User: The target is a bacterial HTH cro/C1-type domain-containing protein.

Target sequence: MNVKLIKTEEDYQVALQRLEEIFSAEPDAPEGDELEVLSFLIDSYEKEHFPIEVPDPIEAVKFRMEQLGIKQKDLAEVLGFKSRVSEVLNRKRKLTLEMIRNLHKRLNIPTNVLIQEY

Starting binder: MLQRLWAEAQVLAQDFYDDLQAAKSIEEVKKLVDEGIKKSDDLLKKIDEAGIDDELWIVQVRRIKRNVHVSLIQKAKGEKPVLFEDFYNEIMN

Co-folded model of the target and the binder:
């Protein structure tokens, strides 16, 4: 078994190629241990070189509404009258702290998403 | 479009995390992991069909798929699925 630190883009591409070769390994196969170790090494490189962006708050709200089958009228209680819901969804009105709390509680949207600037 | 697809990825990760915490057997974990891999592959297909060539987003969806899969390996060994949990905490905290 060959364990290499991933320091360069070339190291990374080699690791990705090997990962693809062994991805289907059973948990109890020898390649299962290699897959686990390799995955830690690759993830460490990716965490450093591909920073995670948080999604746009309004897109997150729209997506969760679609997933749950929630209409704008269902949000009126949370965000105010129907016209305020439309203004929020069309980015004409910013989310207030109270709206963020209610969207988190009612739609299970992470607060770190909802507080992002837009 | 890209922001919507990333929101889908985060929901996928959140749902997997919650379901993994509730799982009571390795059979349930395997089912959850199989479903998570399928959902990740479906999302990668959407990204490809949309002509999206943004390496940042492609890498992050592939991280989800890989870390979901490794969760089965770790749980089968009686280990905590630390790779997925660390990734999840990174995106949700």
């Amino acid at each position: 078994m060959n364990v290499k630190l991933i320091k360069t883009e070339e190291d990374y591409q080699v690791a990705l190629q090997r990962l693809e070769e062994i991805f289907s390994a059973e948990p109890d196969a020898p390649e299962g241990d290699e897959l686990e170790v390799l995955s830690f090494l690759i993830d460490s490189y990716e965490k450093e070189h591909f920073p995670i962006e948080v999604p746009d708050p309004i897109e997150a709200v729209k997506f969760r509404m679609e997933q749950l089958g929630i209409k704008q009228k269902d949000l009126a209680e949370v965000l105010g009258f129907k016209s305020r819901v439309s203004e929020v969804l069309n980015r004409k009105r910013k989310l207030t702290l109270e709206m963020i709390r209610n969207l988190h509680k009612r739609l299970n949207i992470p607060t770190n998403v909802l507080i992002q600037e837009y | 479009m890209l922001q919507r697809l990333w929101a889908e990825a985060q929901v996928l990760a959140q749902d997997f995390y919650d379901d993994l915490q509730a799982a009571k057997s390795i059979e349930e974990v395997k089912k959850l992991v199989d479903e998570g891999i399928k959902k990740s592959d479906d999302l990668l297909k959407k990204i490809d069909e949309a002509g999206i060539d943004d390496e940042l987003w492609i890498v992050q969806v592939r991280r989800i798929k890989r870390n979901v899969h490794v969760s089965l390996i770790q749980k089968a060994k009686g280990e905590k699925p630390v790779l997925f949990e660390d990734f999840y905490n990174e995106i949700m905290n």

Reply: All structures and outcomes here are computed predictions, not laboratory measurements.

User: In the binder's third helix, Lys65 rests against the target's Phe23. What does K65H do?

Reply: This candidate performs about as well as the starting design in silico, so Lys65 stays. Histidine meets the same phenylalanine, suggesting that either side chain can cover its ring.

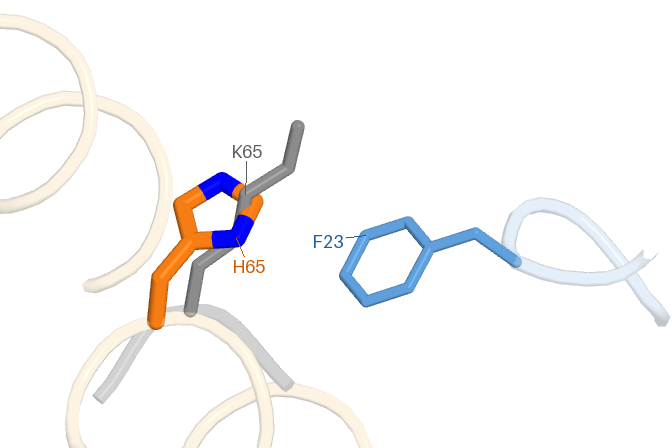
K65H beside target Phe23, with the old side chain gray, the new one orange and the target blue. Each close-up shows one of several predicted models, with close polar atoms joined by dashes; the text counts only contacts that most of the models share.

User: The binder's Arg4, in helix one, forms salt bridges with target Glu59 and Glu66 and lies against Phe63. How does R4K fare?

Reply: Predicted binding is essentially unchanged, and the substitution is set aside. Lysine only grazes target Glu59, and binder Gln14 loses its hydrogen bond to the target's Asn108 backbone. The arginine's salt bridges appear dispensable.

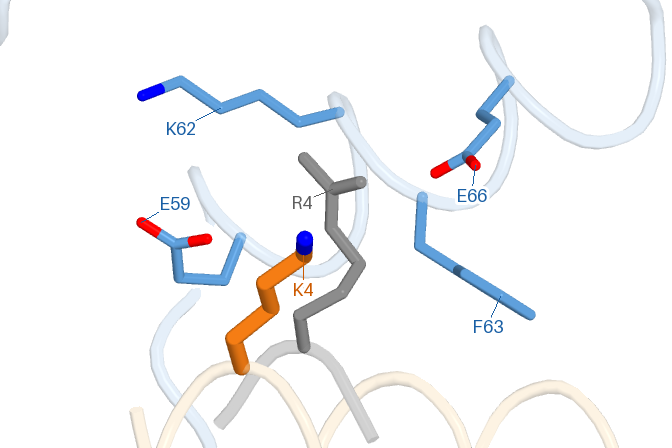
R4K with target Glu59, Phe63 and Glu66.

User: And R4H, replacing that same arginine?

Reply: It also ties in silico, leaving Arg4 in the binder. Histidine touches target Phe63 and hydrogen-bonds to Glu66. Since histidine is usually neutral, this position probably does not need a positive charge.

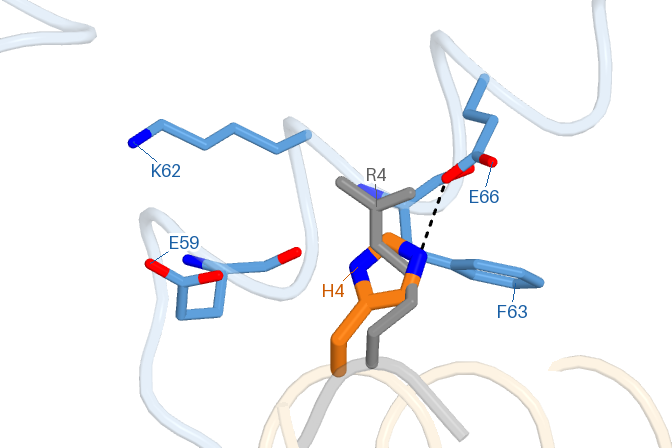
R4H near target Glu59, Phe63 and Glu66.

User: Binder Lys77, in helix three, pairs with the target's Asp33 and Glu36. What about K77R?

Reply: The predictions favor neither version, so lysine stays. Arginine preserves both salt bridges and adds a hydrogen bond to the backbone of target Pro27. Either positive side chain seems to satisfy this acidic patch.

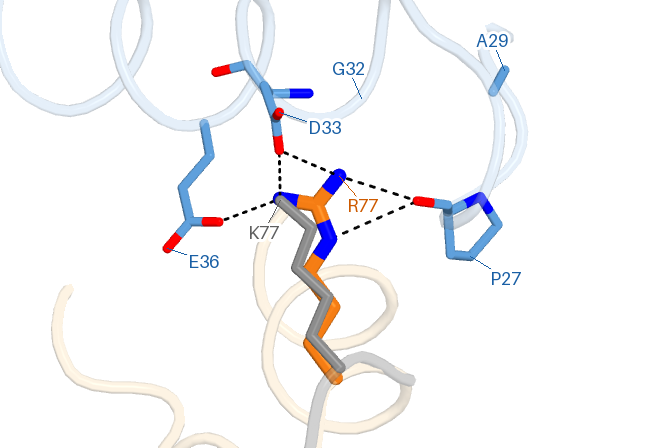
K77R with target Pro27, Asp33 and Glu36.

User: His69, in the same binder helix, touches target Phe23 and hydrogen-bonds to its backbone. What happens with H69K?

Reply: This candidate is predicted to bind more tightly and becomes the best design so far. Lysine keeps both interactions, adds a hydrogen bond to the backbone of target Ala25 and lies against target Leu35. Nearby, binder Ile73 now meets target Gly32.

Reach and flexibility are the likely reasons. Lysine can offer its charged tip to backbone oxygens in the target's loop while its carbon chain covers nonpolar surface.

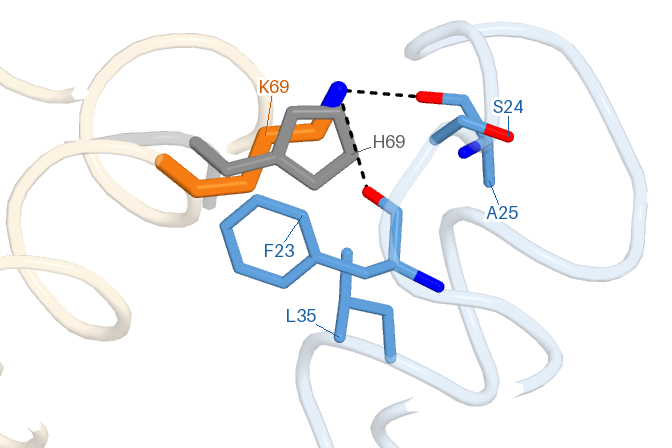
H69K among target Phe23, Ser24, Ala25 and Leu35.

User: With H69K carried forward, binder Lys77 still pairs with target Asp33 and Glu36. How does K77R do in this setting?

Reply: It comes out level with the best design so far and is not kept. Arginine again holds both salt bridges and reaches the backbone of target Pro27. An extra hydrogen bond need not mean tighter predicted binding.

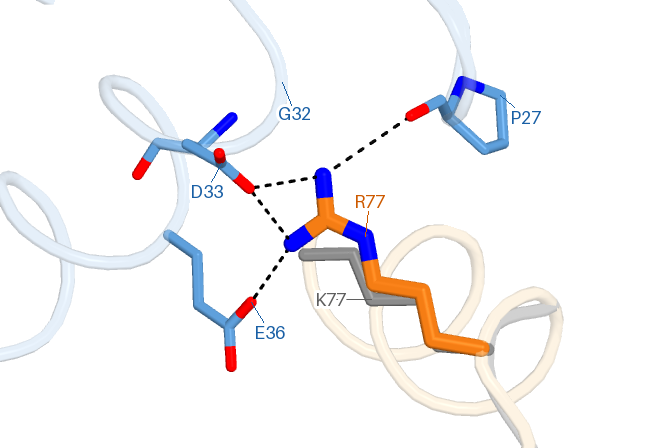
K77R beside target Pro27, Gly32, Asp33 and Glu36.

User: Binder Glu8, in helix one, leans on target Phe63. What does E8D do?

Reply: Modelled binding stays about the same, so glutamate remains. The shorter aspartate only brushes target Gln67, and binder Val11 also loses contact with target Phe63. The glutamate's packing apparently contributes little.

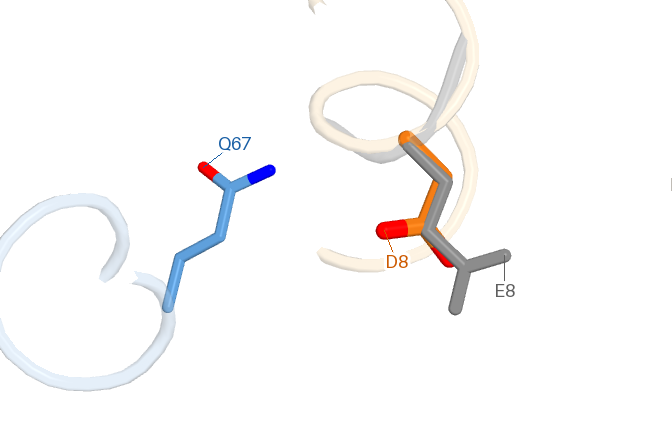
E8D near target Gln67, with the old binder laid onto the new pose.

User: Trp57, in the binder's third helix, has no consistent target contact in the best design so far. How about W57K?

Reply: The candidate neither outperforms nor underperforms in silico, and tryptophan stays. Lysine hardly reaches target Glu53 and forms no salt bridge, which may be why the complementary charge brings no benefit.

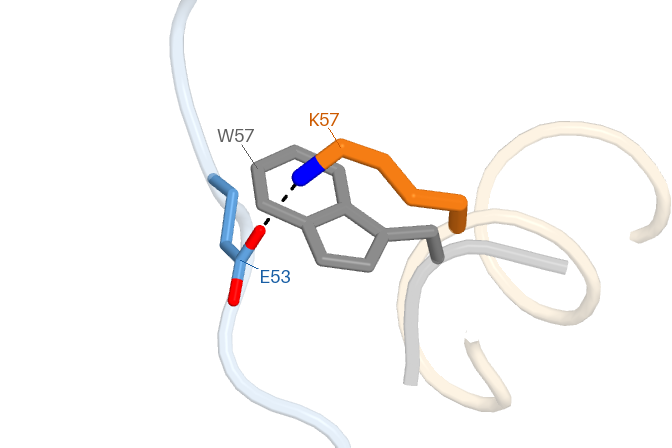
W57K beside target Glu53.

User: The binder's terminal Asn93 just grazes target Asn112. What comes of N93R?

Reply: There is no appreciable change in predicted binding, so it is not adopted. Arginine makes the same glancing contact. Chain ends are often mobile, and a longer side chain here may have nothing to settle against.

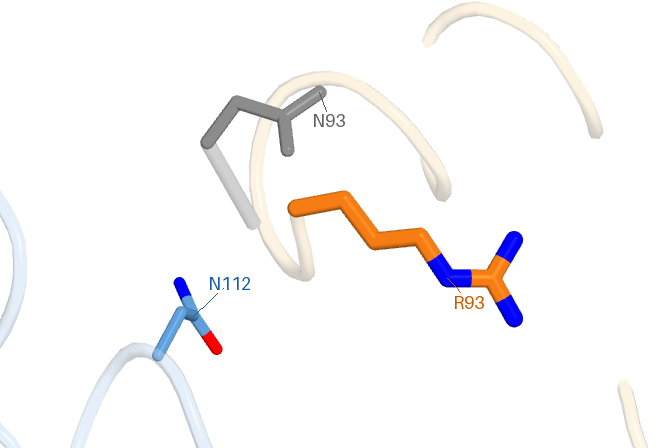
N93R near target Asn112.

User: Binder Asp18, in helix one, hydrogen-bonds to target Asn108. What is the effect of D18Q?

Reply: The two designs are comparable in silico, and aspartate is retained. Glutamine bonds to the same partner, so the interaction does not seem to require a negative charge.

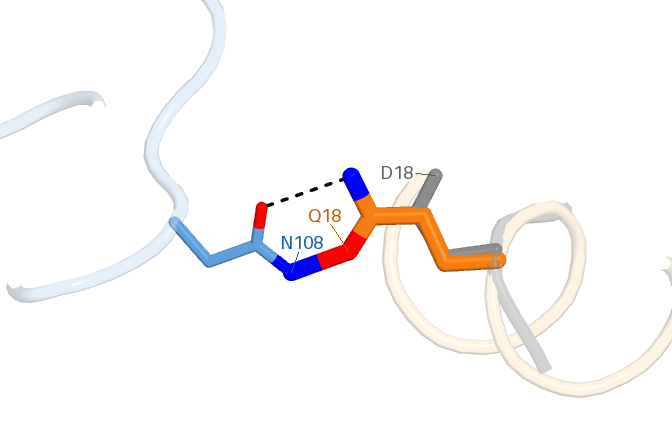
D18Q with target Asn108.

User: Arg66, in the binder's third helix, contacts target Leu19, Ser39 and Ile42 and forms salt bridges with Asp43 and Glu46. How does R66W fare?

Reply: It underperforms in silico, so the binder keeps Arg66. Tryptophan lies against target Leu16, Leu19, Phe23, Ile42 and Glu46, but both salt bridges disappear. Binder Asn67 also loses its hydrogen bond to target Asp43.

Arginine probably suits this site because its stem covers nonpolar residues while its tip pairs with the acids. A bulky neutral ring supplies packing but cannot balance their charge.

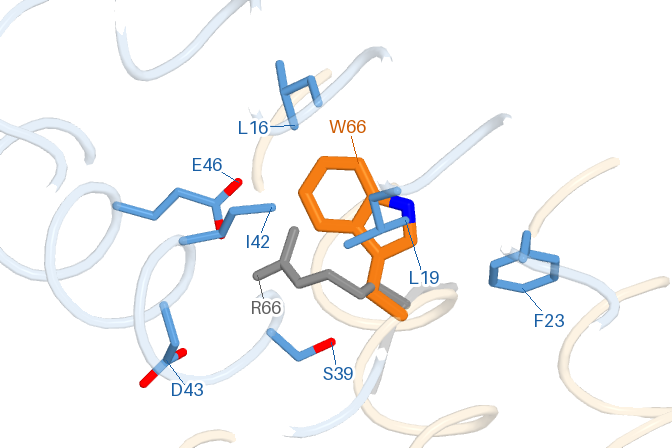
R66W among target Leu16, Leu19, Phe23, Ile42, Asp43 and Glu46.

User: Binder Leu56, early in helix three, sits against target Phe50 and Pro51. What about L56I?

Reply: Predicted affinity holds steady, and leucine stays. Isoleucine still touches the target's Phe50 and trades Pro51 for Glu53. This surface appears to accept either shape of branched hydrocarbon.

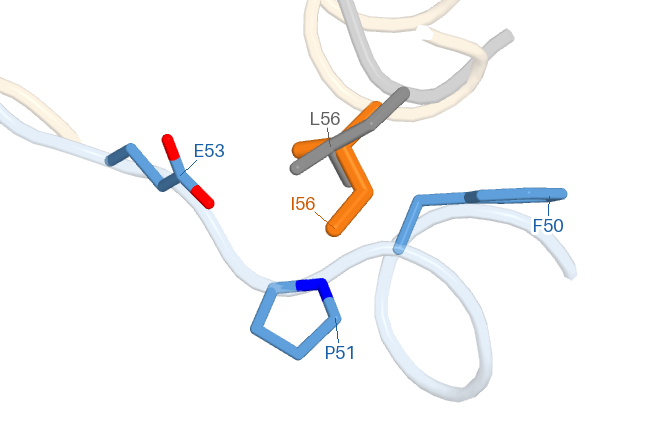
L56I with target Phe50, Pro51 and Glu53.

User: Back at binder Glu8, which touches target Phe63, what does E8F give?

Reply: It gives a tie in silico and is not carried forward. Although two aromatic rings could stack in principle, the new phenylalanine finds no lasting target contact. As with aspartate, losing the original contact seems to cost little.

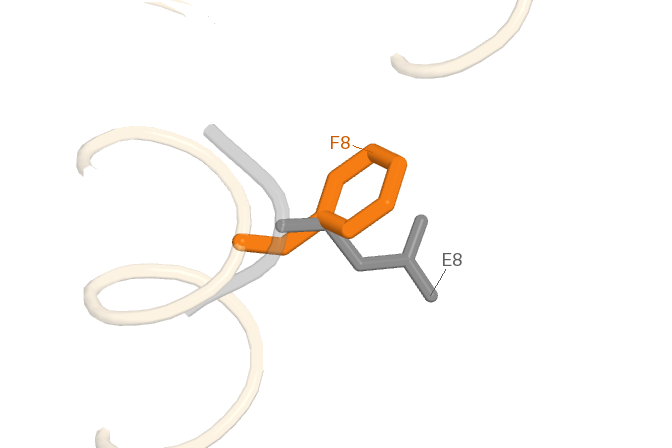
E8F, with the old binder laid onto the new pose and no target residue close enough to draw.

User: Binder Asn67, in helix three, hydrogen-bonds to target Asp43. What happens with N67L?

Reply: Binding is expected to be much the same, so asparagine remains. Leucine's side chain cannot make that bond and only skims the aspartate. This suggests that R66W suffers more from losing the arginine than from losing this neighboring hydrogen bond.

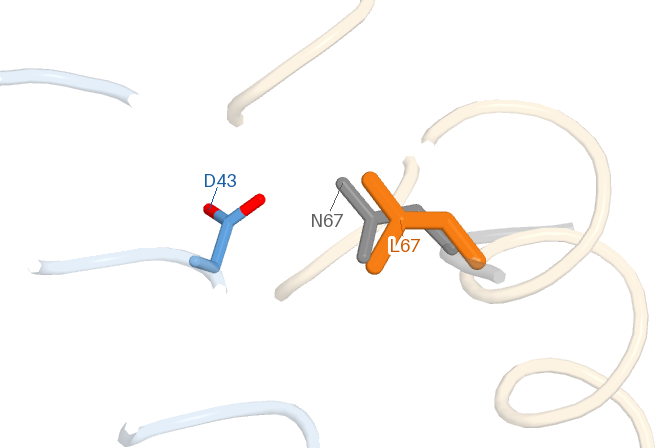
N67L beside target Asp43.

User: Met92, in the binder's fourth helix, rests on target Pro110, and its backbone hydrogen-bonds to target Asn112. How does M92Q do?

Reply: It matches the best design so far in silico and is set aside. Glutamine has only faint contact with either partner, so these interactions at the binder's end probably carry little weight.

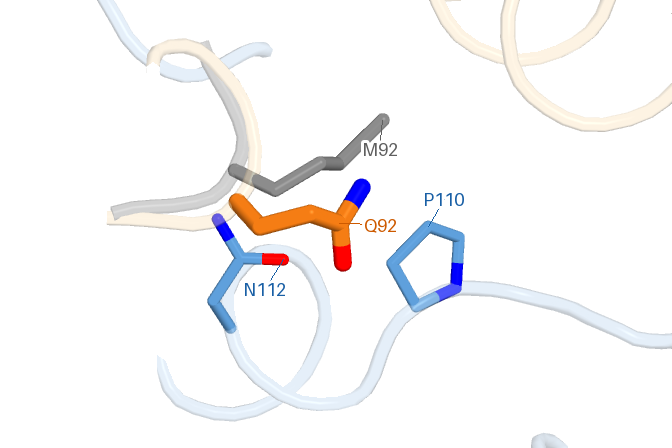
M92Q near target Pro110 and Asn112.

User: Binder Glu55, in helix three, touches target Phe50 and sits near another negative charge, target Glu9. What does E55R change?

Reply: Computed binding hardly moves, and glutamate stays. Arginine keeps the contact with target Phe50 and turns the potential repulsion into a salt bridge. Those contacts look favorable and do not explain the lack of gain.

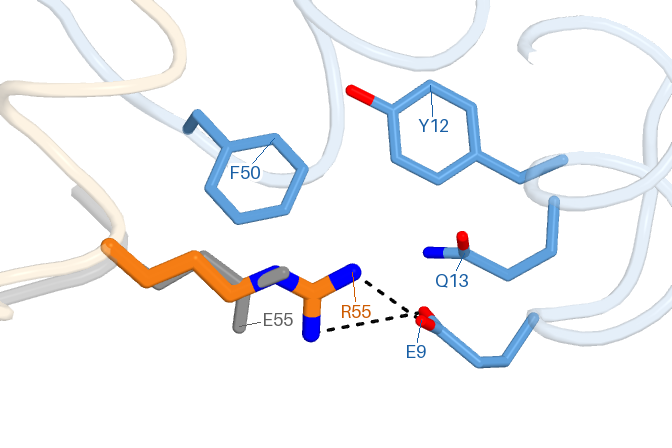
E55R with target Glu9, Tyr12, Gln13 and Phe50.

User: Glu79, in a binder loop, also lies near a like charge, target Glu36. What about E79G?

Reply: The result is even in silico, so the substitution is not kept. Glycine removes the charge and has no regular contact with the target. Any repulsion may already be softened by surrounding water.

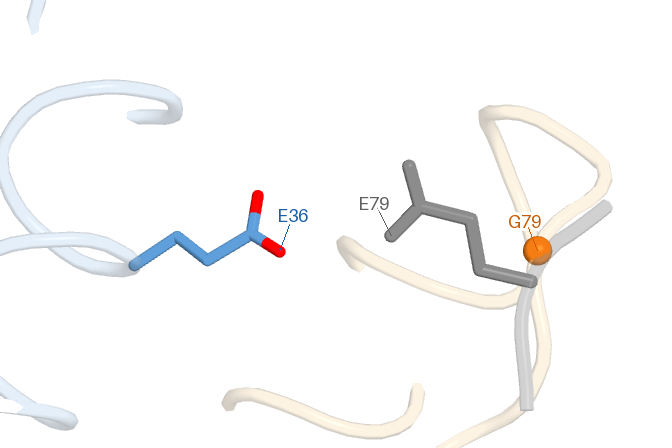
E79G near target Glu36.

User: Binder Val11, in helix one, contacts target Phe63. How does V11F fare?

Reply: It outperforms the best design so far in silico and is carried forward with H69K. Phenylalanine still meets the target's Phe63 and also reaches its Ala60, Arg64 and Ile109. Elsewhere, binder Gln60 gains a hydrogen bond to the target's Glu53 backbone, while binder Ala7 loses contact with target Ala60.

The larger ring likely fills a mostly nonpolar space that valine leaves open. The same residue brings no gain at binder position 8, so placement appears to matter as much as chemistry.

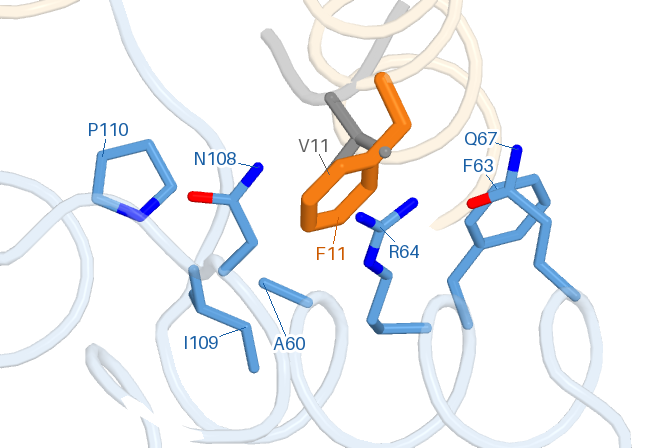
V11F among target Ala60, Phe63, Arg64 and Ile109.

User: Trp6, in that same binder helix, lies against target Glu53 and Pro55. What does W6I do?

Reply: With isoleucine, the binder is predicted to bind more tightly, making this the best design so far. The new side chain keeps the target's Pro55 and touches Val54 in place of Glu53. A compact hydrophobic group may fit this loop better than a broad ring, though the small shift in contacts does not establish the cause.

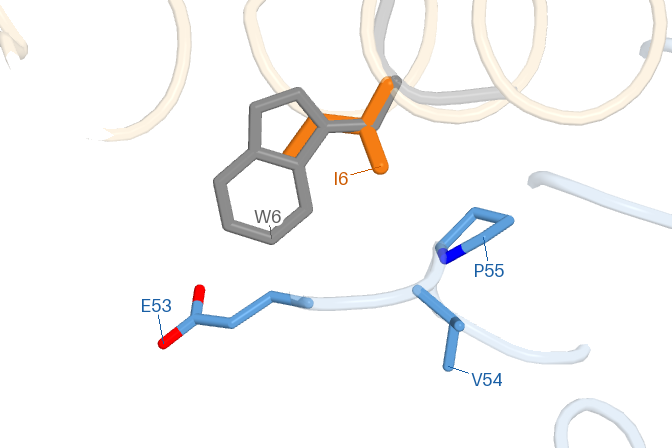
W6I beside target Glu53, Val54 and Pro55.

User: Which design ranks highest overall?

Reply: The candidate combining W6I, V11F and H69K, which far outperforms the starting design in silico. Its interface is predicted with confidence.

Its sequence is: MLQRLIAEAQFLAQDFYDDLQAAKSIEEVKKLVDEGIKKSDDLLKKIDEAGIDDELWIVQVRRIKRNVKVSLIQKAKGEKPVLFEDFYNEIMN

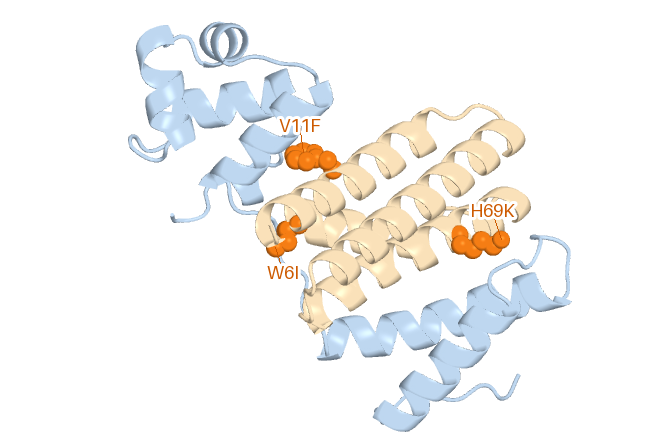
The whole final complex, with the target pale blue, the binder pale orange and the side chains changed by W6I, V11F and H69K as orange spheres.

User: What does this target want from a binder?

Reply: In the binder's third helix, the predictions favor long, positive side chains that combine packing with polar bonds. Binder Arg66 pairs with target Asp43 and Glu46, while binder Lys69 reaches the target's backbone at Phe23 and Ala25. At binder position 77, lysine and arginine serve equally against target Asp33 and Glu36.

In the first helix, they favor hydrophobic side chains sized to their sites: phenylalanine at binder position 11, against target Ala60, Phe63, Arg64 and Ile109, and the compact isoleucine at binder position 6, against target Val54 and Pro55. Binder Arg63, Ile73 and Leu83 also contact the target, but no candidate tests their importance.

Binder positions 4, 8, 18, 55, 56, 57, 65, 67, 79, 92 and 93 tolerate the substitutions tried without gaining from them. The predictions argue against counting on an added salt bridge at the edge of the site, and against adding bulk indiscriminately, above all by trading the binder's Arg66 and its charge pairs for a large neutral ring.